# Mutating a nanobody against a SarA/SarZ/Rot-like regulator

Target sequence: MNLKQIKNYLDYMEKIEKEILKEFGIDLNDLKIILIISNNNNTISKVEAYKHSNLKVSAFNIHVKKLYKLGYIHKERDVVDERTLILSTNQKLVNKIEERFNLIKRL

Starting nanobody: EVQLQASGGGLVQAGGSLRLSCAASRSIAGALGLGWYRQAPGKQRELVASIIGNNIIDYPDSVKGRFAISRDNAENTVYLQMNSLKPEDTAVYYCNTELSPRSNFWGQGTQVTVSS

Predicted complex (target, then binder):
Amino acid sequence: MNLKQIKNYLDYMEKIEKEILKEFGIDLNDLKIILIISNNNNTISKVEAYKHSNLKVSAFNIHVKKLYKLGYIHKERDVVDERTLILSTNQKLVNKIEERFNLIKRL
Amino acid sequence: EVQLQASGGGLVQAGGSLRLSCAASRSIAGALGLGWYRQAPGKQRELVASIIGNNIIDYPDSVKGRFAISRDNAENTVYLQMNSLKPEDTAVYYCNTELSPRSNFWGQGTQVTVSS
Repeated sequence: MNLKQIKNYLDYMEKIEKEILKEFGIDLNDLKIILIISNNNNTISKVEAYKHSNLKVSAFNIHVKKLYKLGYIHKERDVVDERTLILSTNQKLVNKIEERFNLIKRL
Repeated sequence: EVQLQASGGGLVQAGGSLRLSCAASRSIAGALGLGWYRQAPGKQRELVASIIGNNIIDYPDSVKGRFAISRDNAENTVYLQMNSLKPEDTAVYYCNTELSPRSNFWGQGTQVTVSS
């Protein structure tokens, strides 16, 4: 792979970043958190999501708060262990993001 | 527990307009989804407008450009503006609110009848 090919990948990722910001008001770290939850059967503890995120804890918490306020994820305390927070996907949002990525791939 | 009261239906001539309202008994701020569905006799209930999260709006092709969903969080109310109505739009219209993955609530519906 040459530097021209690397530049093409970087340009494509920048296009994805602009599109998801425009359409959903999110950045790549927001998307990463959504996908972590989705890939774990649409539900995961906040602690486990954090471990997969490879983010600093302060950044992770900021993104989770943003996503919850947007209605893009749900969070609630575990019924059995109230110290544990459970994150859930908004499946309607995930479906819409997948549709948009299919369109981006064609562009 | 959430009570949803849909209103604003009625009889209208083809080409006319109606505005439906759905008042919620609790806050709709932060809902995962808000929507309007319709069901004609003998047919399955179908989506006609939705708000996903706070601001992602979606319409099927059959109503796109004619119907507009909106919300007023201060009044806990969801609206459906229906323009350029066709006889095919005749149905009972239901509002829906998804507050959490396990909490999905429906209104009783309001009849819309479009005459030729």

The target was a SarA/SarZ/Rot-like helix-turn-helix protein from Mammaliicoccus sciuri. The site spanned its helical residues F24, Y68 to L70, K92, L93 and K96, strand residues including H74 and E76, and loop residues G71, Y72 and N90.

Every structure and outcome here came from computation, with no affinity measured. Nanobody numbering is sequential, and all mutations were on the nanobody. We compared each variant with the working design, the best so far.

## G30N and N54T

With G30N and N54T, predicted affinity increased. In CDR1, glycine had made no steady contact, whereas asparagine rested against target Y68. In CDR2, threonine kept the packing and backbone hydrogen bond with target L70 but lost asparagine's bond to K69. The new Y68 contact may have helped, though neither mutation was isolated. This became the working design.

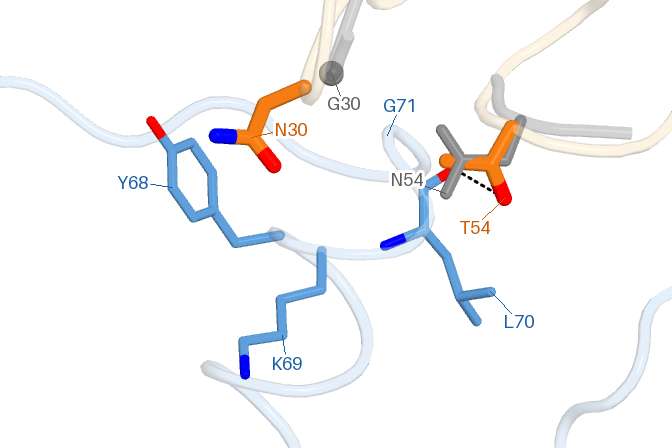
G30N and N54T near target Y68 to G71, with old side chains gray, new ones orange and target residues blue. Each close-up shows one of several predicted models, with close polar atoms joined by dashes; the text goes by what most predictions agree on, which may be fewer bonds.

## L32F and T54D

L32F with T54D left predicted affinity about level. Phenylalanine extended CDR1's contacts to target I73 and T89, while aspartate preserved those with L70. Burying aspartate's charge might have offset the wider packing. We kept neither.

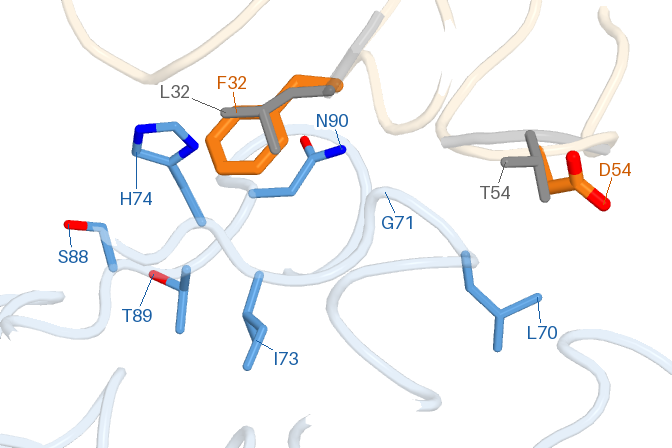
L32F and T54D near target L70, H74 and N90.

## G33F and N55R

The calculation favored G33F with N55R. Phenylalanine lay against target K92, where glycine had offered no steady contact. Arginine reached target F24, whereas asparagine had only grazed Y72. Both pairings set an aromatic ring beside a long, positively charged side chain, a plausible source of the gain. Both entered the working design.

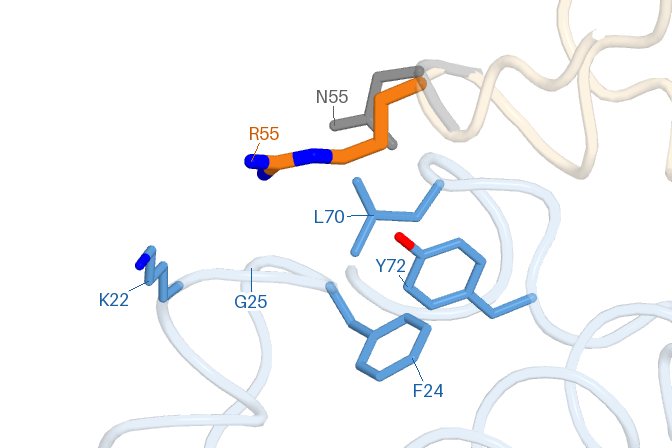
N55R near target F24 and Y72.

## G53N and R55Y

Predicted affinity fell sharply with G53N and R55Y, and the complex could no longer be modelled reliably. G53 had sat close to target L70, G71, Y72 and N90, perhaps leaving no room for a side chain. Replacing the arginine beside target F24 may also have mattered.

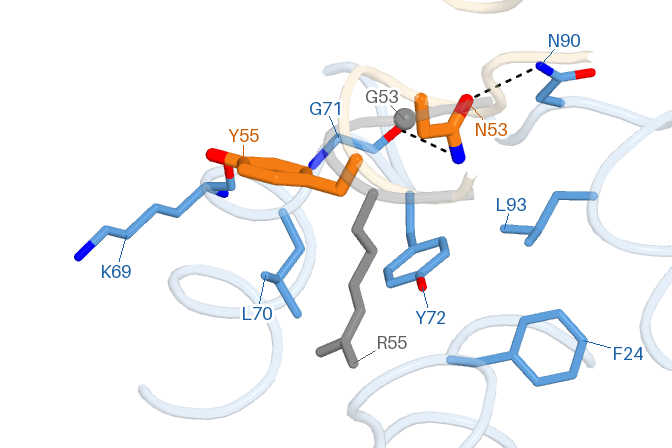
G53N and R55Y near target F24, L70 and Y72.

## I56N and S100N

The variant with I56N and S100N was expected to be a weaker binder. N56 bonded to the backbone of target E23 and still touched F24, but lost Y72. In CDR3, N100 met target H74 as serine had. A hydrogen bond may have been poor compensation for hydrophobic packing.

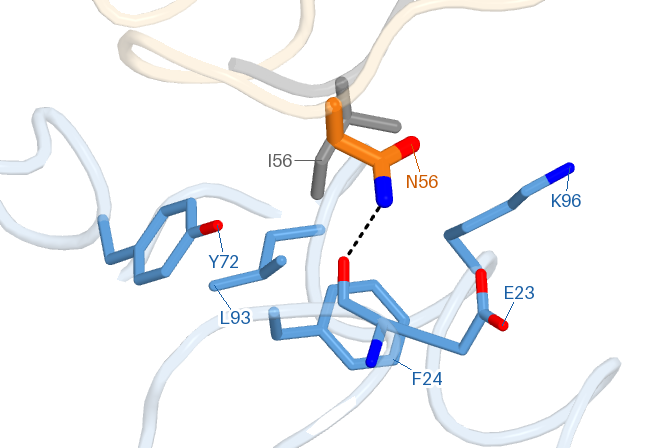
I56N near target E23, F24 and Y72.

## L32P and I52M

L32P with I52M scored far below the working design. Proline, which lacks an amide hydrogen, lost leucine's packing and its backbone bond to target N90. Methionine kept target K92 and K96 but lost L93. CDR3 also rearranged, with L99 losing its backbone bond to target H74, so the damage probably spread beyond the mutated positions.

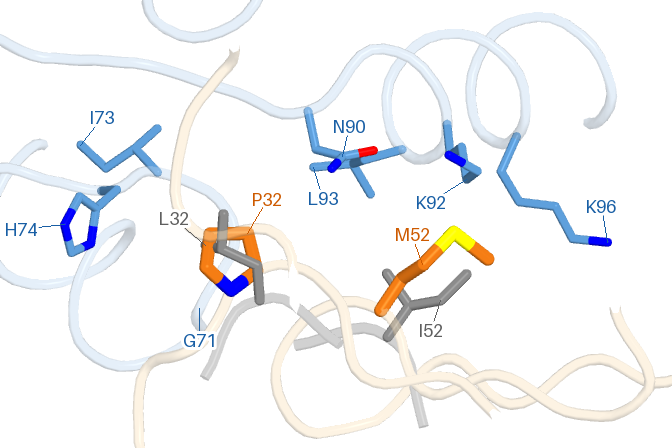
L32P and I52M near target H74, N90 and L93.

## N30G and F33G

Restoring both glycines through N30G and F33G greatly decreased predicted affinity. Their packing against target Y68 and K92 vanished, as did the bond from nanobody L99 to target H74. At least one of these CDR1 side chains seemed important.

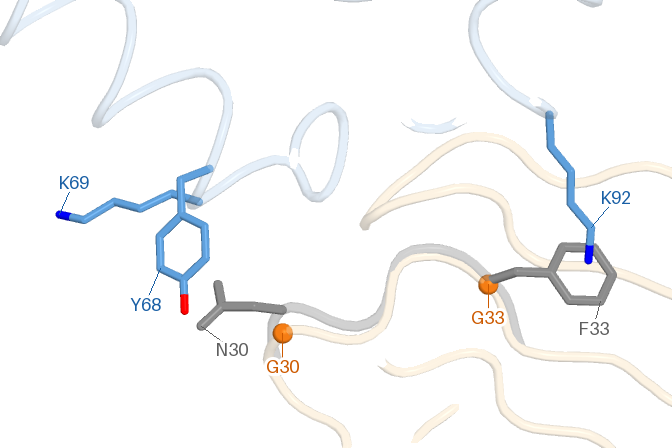
N30G and F33G near target Y68 and K92.

## F33G and R55I

F33G with R55I was disfavored by the calculation. Position 33 again lost target K92, and the shorter isoleucine merely brushed target F24 and Y72. Hydrophobicity apparently could not substitute for reach, although the missing phenylalanine could also explain the decline.

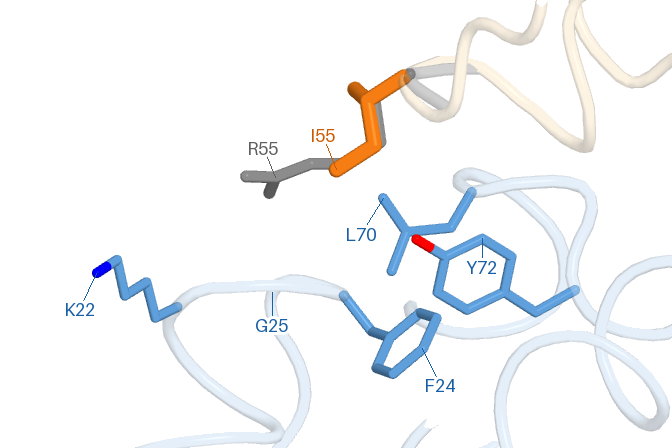
R55I near target F24 and Y72.

## S100H and P101V

A much weaker binder was predicted for S100H with P101V. Histidine retained serine's contact with target H74, while valine kept S88 but lost H74. Proline's rigid ring may have held CDR3 against this strand, or histidine may have been too bulky.

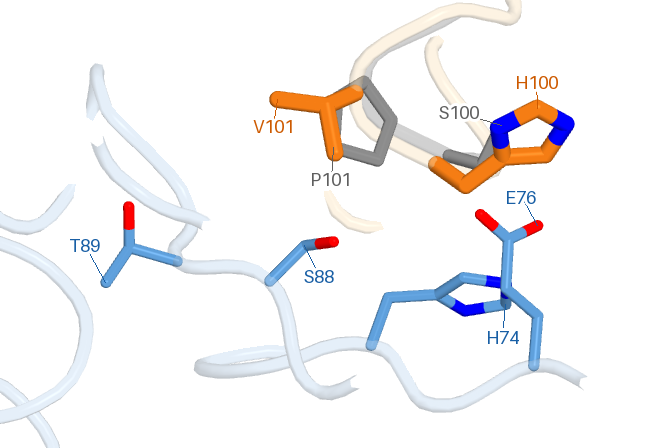
S100H and P101V near target H74 and S88.

## T54W and D58F

T54W and D58F lowered predicted affinity steeply. Tryptophan stayed on target L70, exchanging one backbone-directed hydrogen bond for another to K69. Phenylalanine, however, could not reproduce aspartate's salt bridge with target K96. That lost charge pair was a likely cost, though tryptophan's bulk could have contributed.

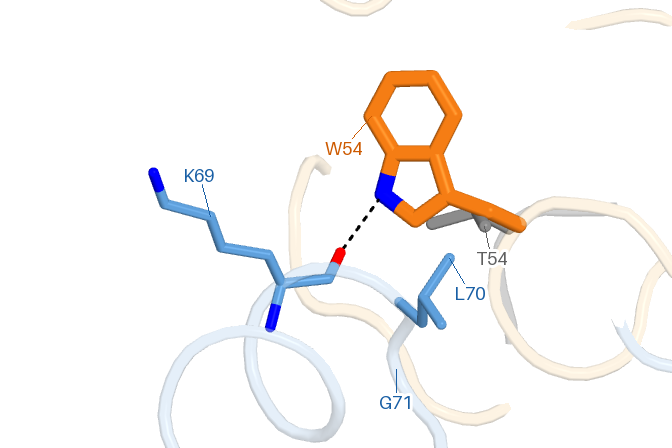
T54W near target K69 to G71.

## L32M and I56V

L32M with I56V scored about level with the working design. Methionine added target I73 while retaining H74 and N90, and valine still met target F24 and Y72. Both positions seemed to tolerate modest hydrophobic substitutions, but we carried neither forward.

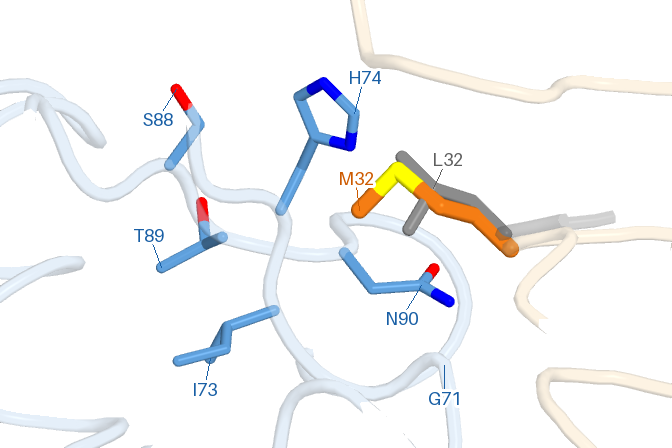
L32M near target I73, H74 and N90.

## L32Q and S100G

Predicted affinity hardly moved with L32Q and S100G. Glutamine bonded to the backbone of target S88 but gave up H74 packing and the N90 backbone bond. Glycine loosened CDR3's contact with H74. Elsewhere, nanobody E98 gained a bond to target N90, so gains and losses may have balanced. The working design stayed unchanged.

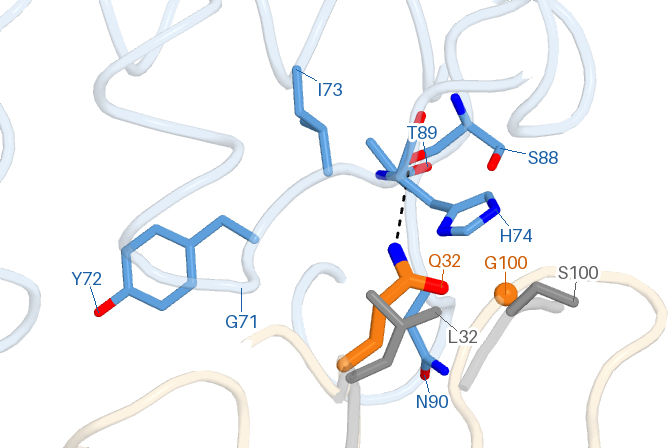
L32Q and S100G near target H74, S88 and N90.

## T54N and R55G

T54N with R55G scored below the working design. Asparagine retained the backbone-to-backbone bond with target L70 but lost threonine's additional bond there, and glycine abandoned target F24. Either loss could have accounted for the drop.

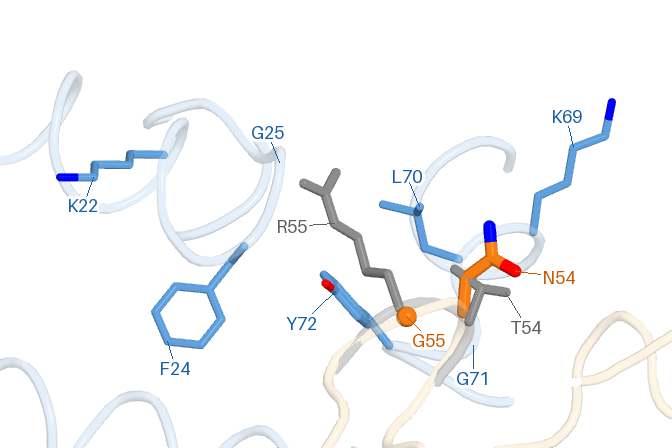
T54N and R55G near target F24 and L70.

## N30W and G53L

The calculation strongly disfavored N30W with G53L and found no trustworthy binding arrangement. Tryptophan replaced the small asparagine beside target Y68, and leucine added bulk near G71 and Y72. Both variants that enlarged G53 behaved this way, suggesting crowding, although each carried another mutation.

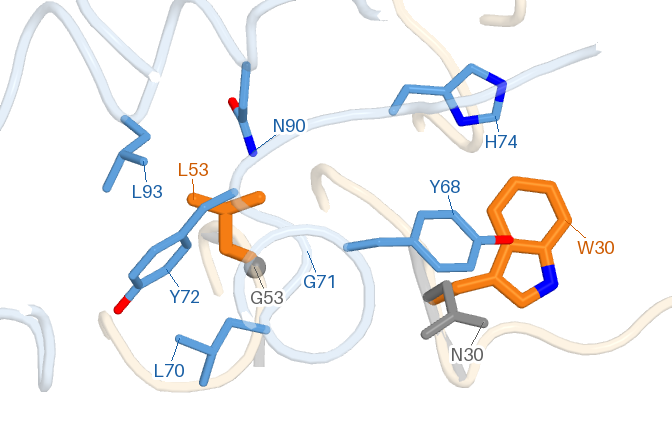
N30W and G53L laid onto the earlier design's pose, near target Y68, G71 and Y72.

## L32F and S100G

Together, L32F and S100G were expected to give a stronger binder. Phenylalanine kept target H74 and N90 and added G71, I73 and T89. Glycine only skimmed H74, and nanobody L99 lost its bond there. Each mutation had appeared in a neutral pair, so the gain may have depended on context, perhaps with glycine making room for the ring. This became the working design.

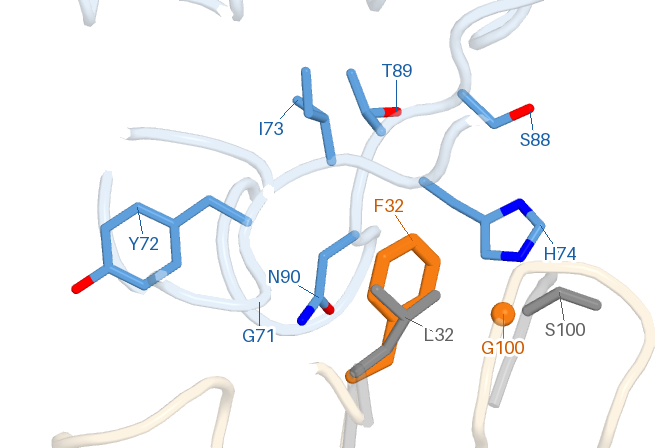
L32F and S100G near target I73, H74, T89 and N90.

## R55K and P101D

Predicted affinity plunged with R55K and P101D. Lysine kept the positive charge but, lacking arginine's flat end group, only grazed target F24. Aspartate lost proline's contacts with target H74 and S88. Nanobody N30 also left target Y68, while R102 reached target N42, suggesting a broader shift.

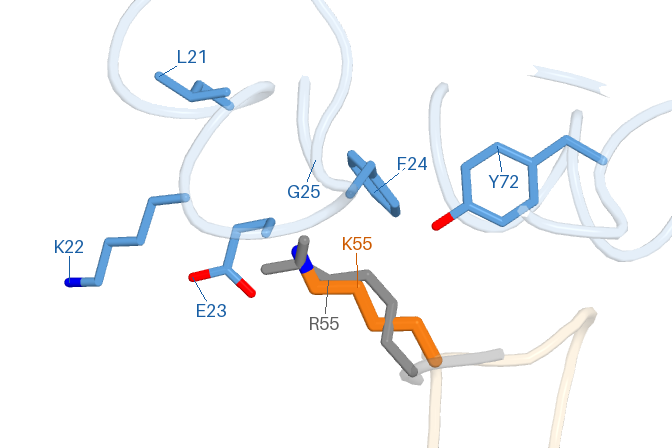
R55K near target K22, F24 and Y72.

## N30G and I56L

N30G with I56L decreased predicted affinity. N30 had by now been hydrogen bonding to target Y68 and the backbone of K69, and glycine gave this up. Leucine kept target F24 but lost Y72, hinting that side-chain branching mattered as well as hydrophobicity.

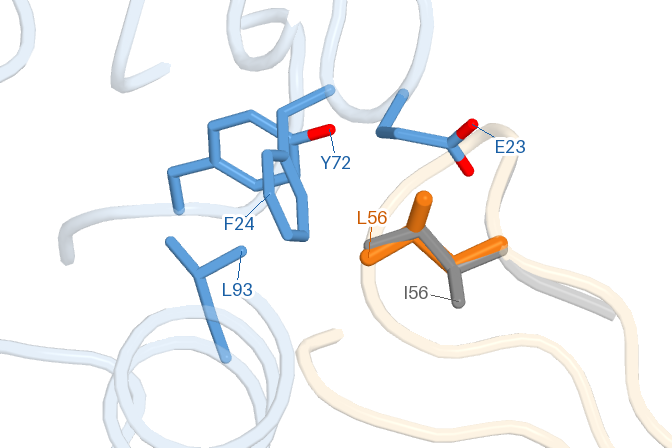
I56L near target F24 and Y72.

## F33E and G100T

The variant with F33E and G100T was expected to bind much more weakly. Glutamate formed a salt bridge with target K92, but threonine made no steady contact, and nanobody R102 lost its bridge to target E76. Nanobody E98 had already paired with K92, so another acid may have added little while CDR3 was disturbed.

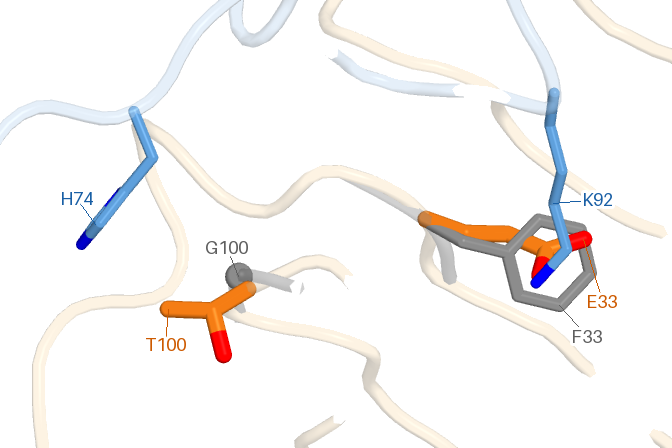
F33E and G100T near target H74 and K92.

## N30V and F32H

N30V with F32H was disfavored by the calculation. Valine touched target Y68 and K69 without asparagine's hydrogen bonds. The smaller, more polar histidine kept target H74 and N90 but lost G71, I73 and T89. Both changes plausibly weakened CDR1's fit.

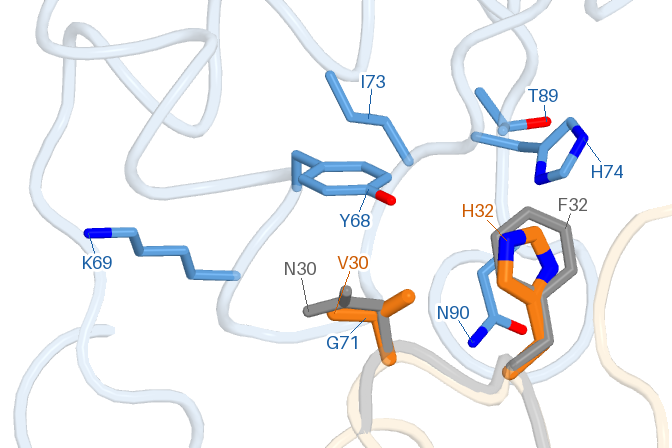
N30V and F32H near target Y68, H74 and N90.

## What the predictions favored

The best design carried G30N, L32F, G33F, N54T, N55R and S100G. It scored far above the starting nanobody, with a confidently modelled interface.

Final sequence: EVQLQASGGGLVQAGGSLRLSCAASRSIANAFFLGWYRQAPGKQRELVASIIGTRIIDYPDSVKGRFAISRDNAENTVYLQMNSLKPEDTAVYYCNTELGPRSNFWGQGTQVTVSS

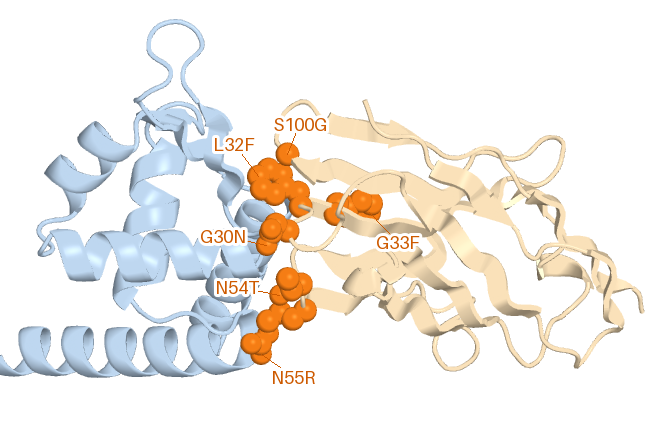
The final complex, with the target pale blue, the nanobody pale orange and changed side chains as orange spheres.

Because mutations came in pairs, individual preferences remained inferences. In CDR1, the predictions favored hydrogen bonding from N30 to target Y68 and K69, an aromatic ring at 32 across target H74 and N90, and another at 33 against target K92.

In CDR2, they favored I52 against target L93, T54 bonding to target L70, R55 reaching target F24, and isoleucine or valine at 56 against target F24 and Y72. In CDR3, they favored a small residue at 100 and P101 against target H74 and S88. Nanobody D58, E98 and R102 supplied opposite charges to target K96, K92 and E76, respectively.

The calculations argued against side chains at 53, proline at 32, bulk at 100, and replacing D58 or P101. They also cautioned against trading established packing for a new hydrogen bond or salt bridge.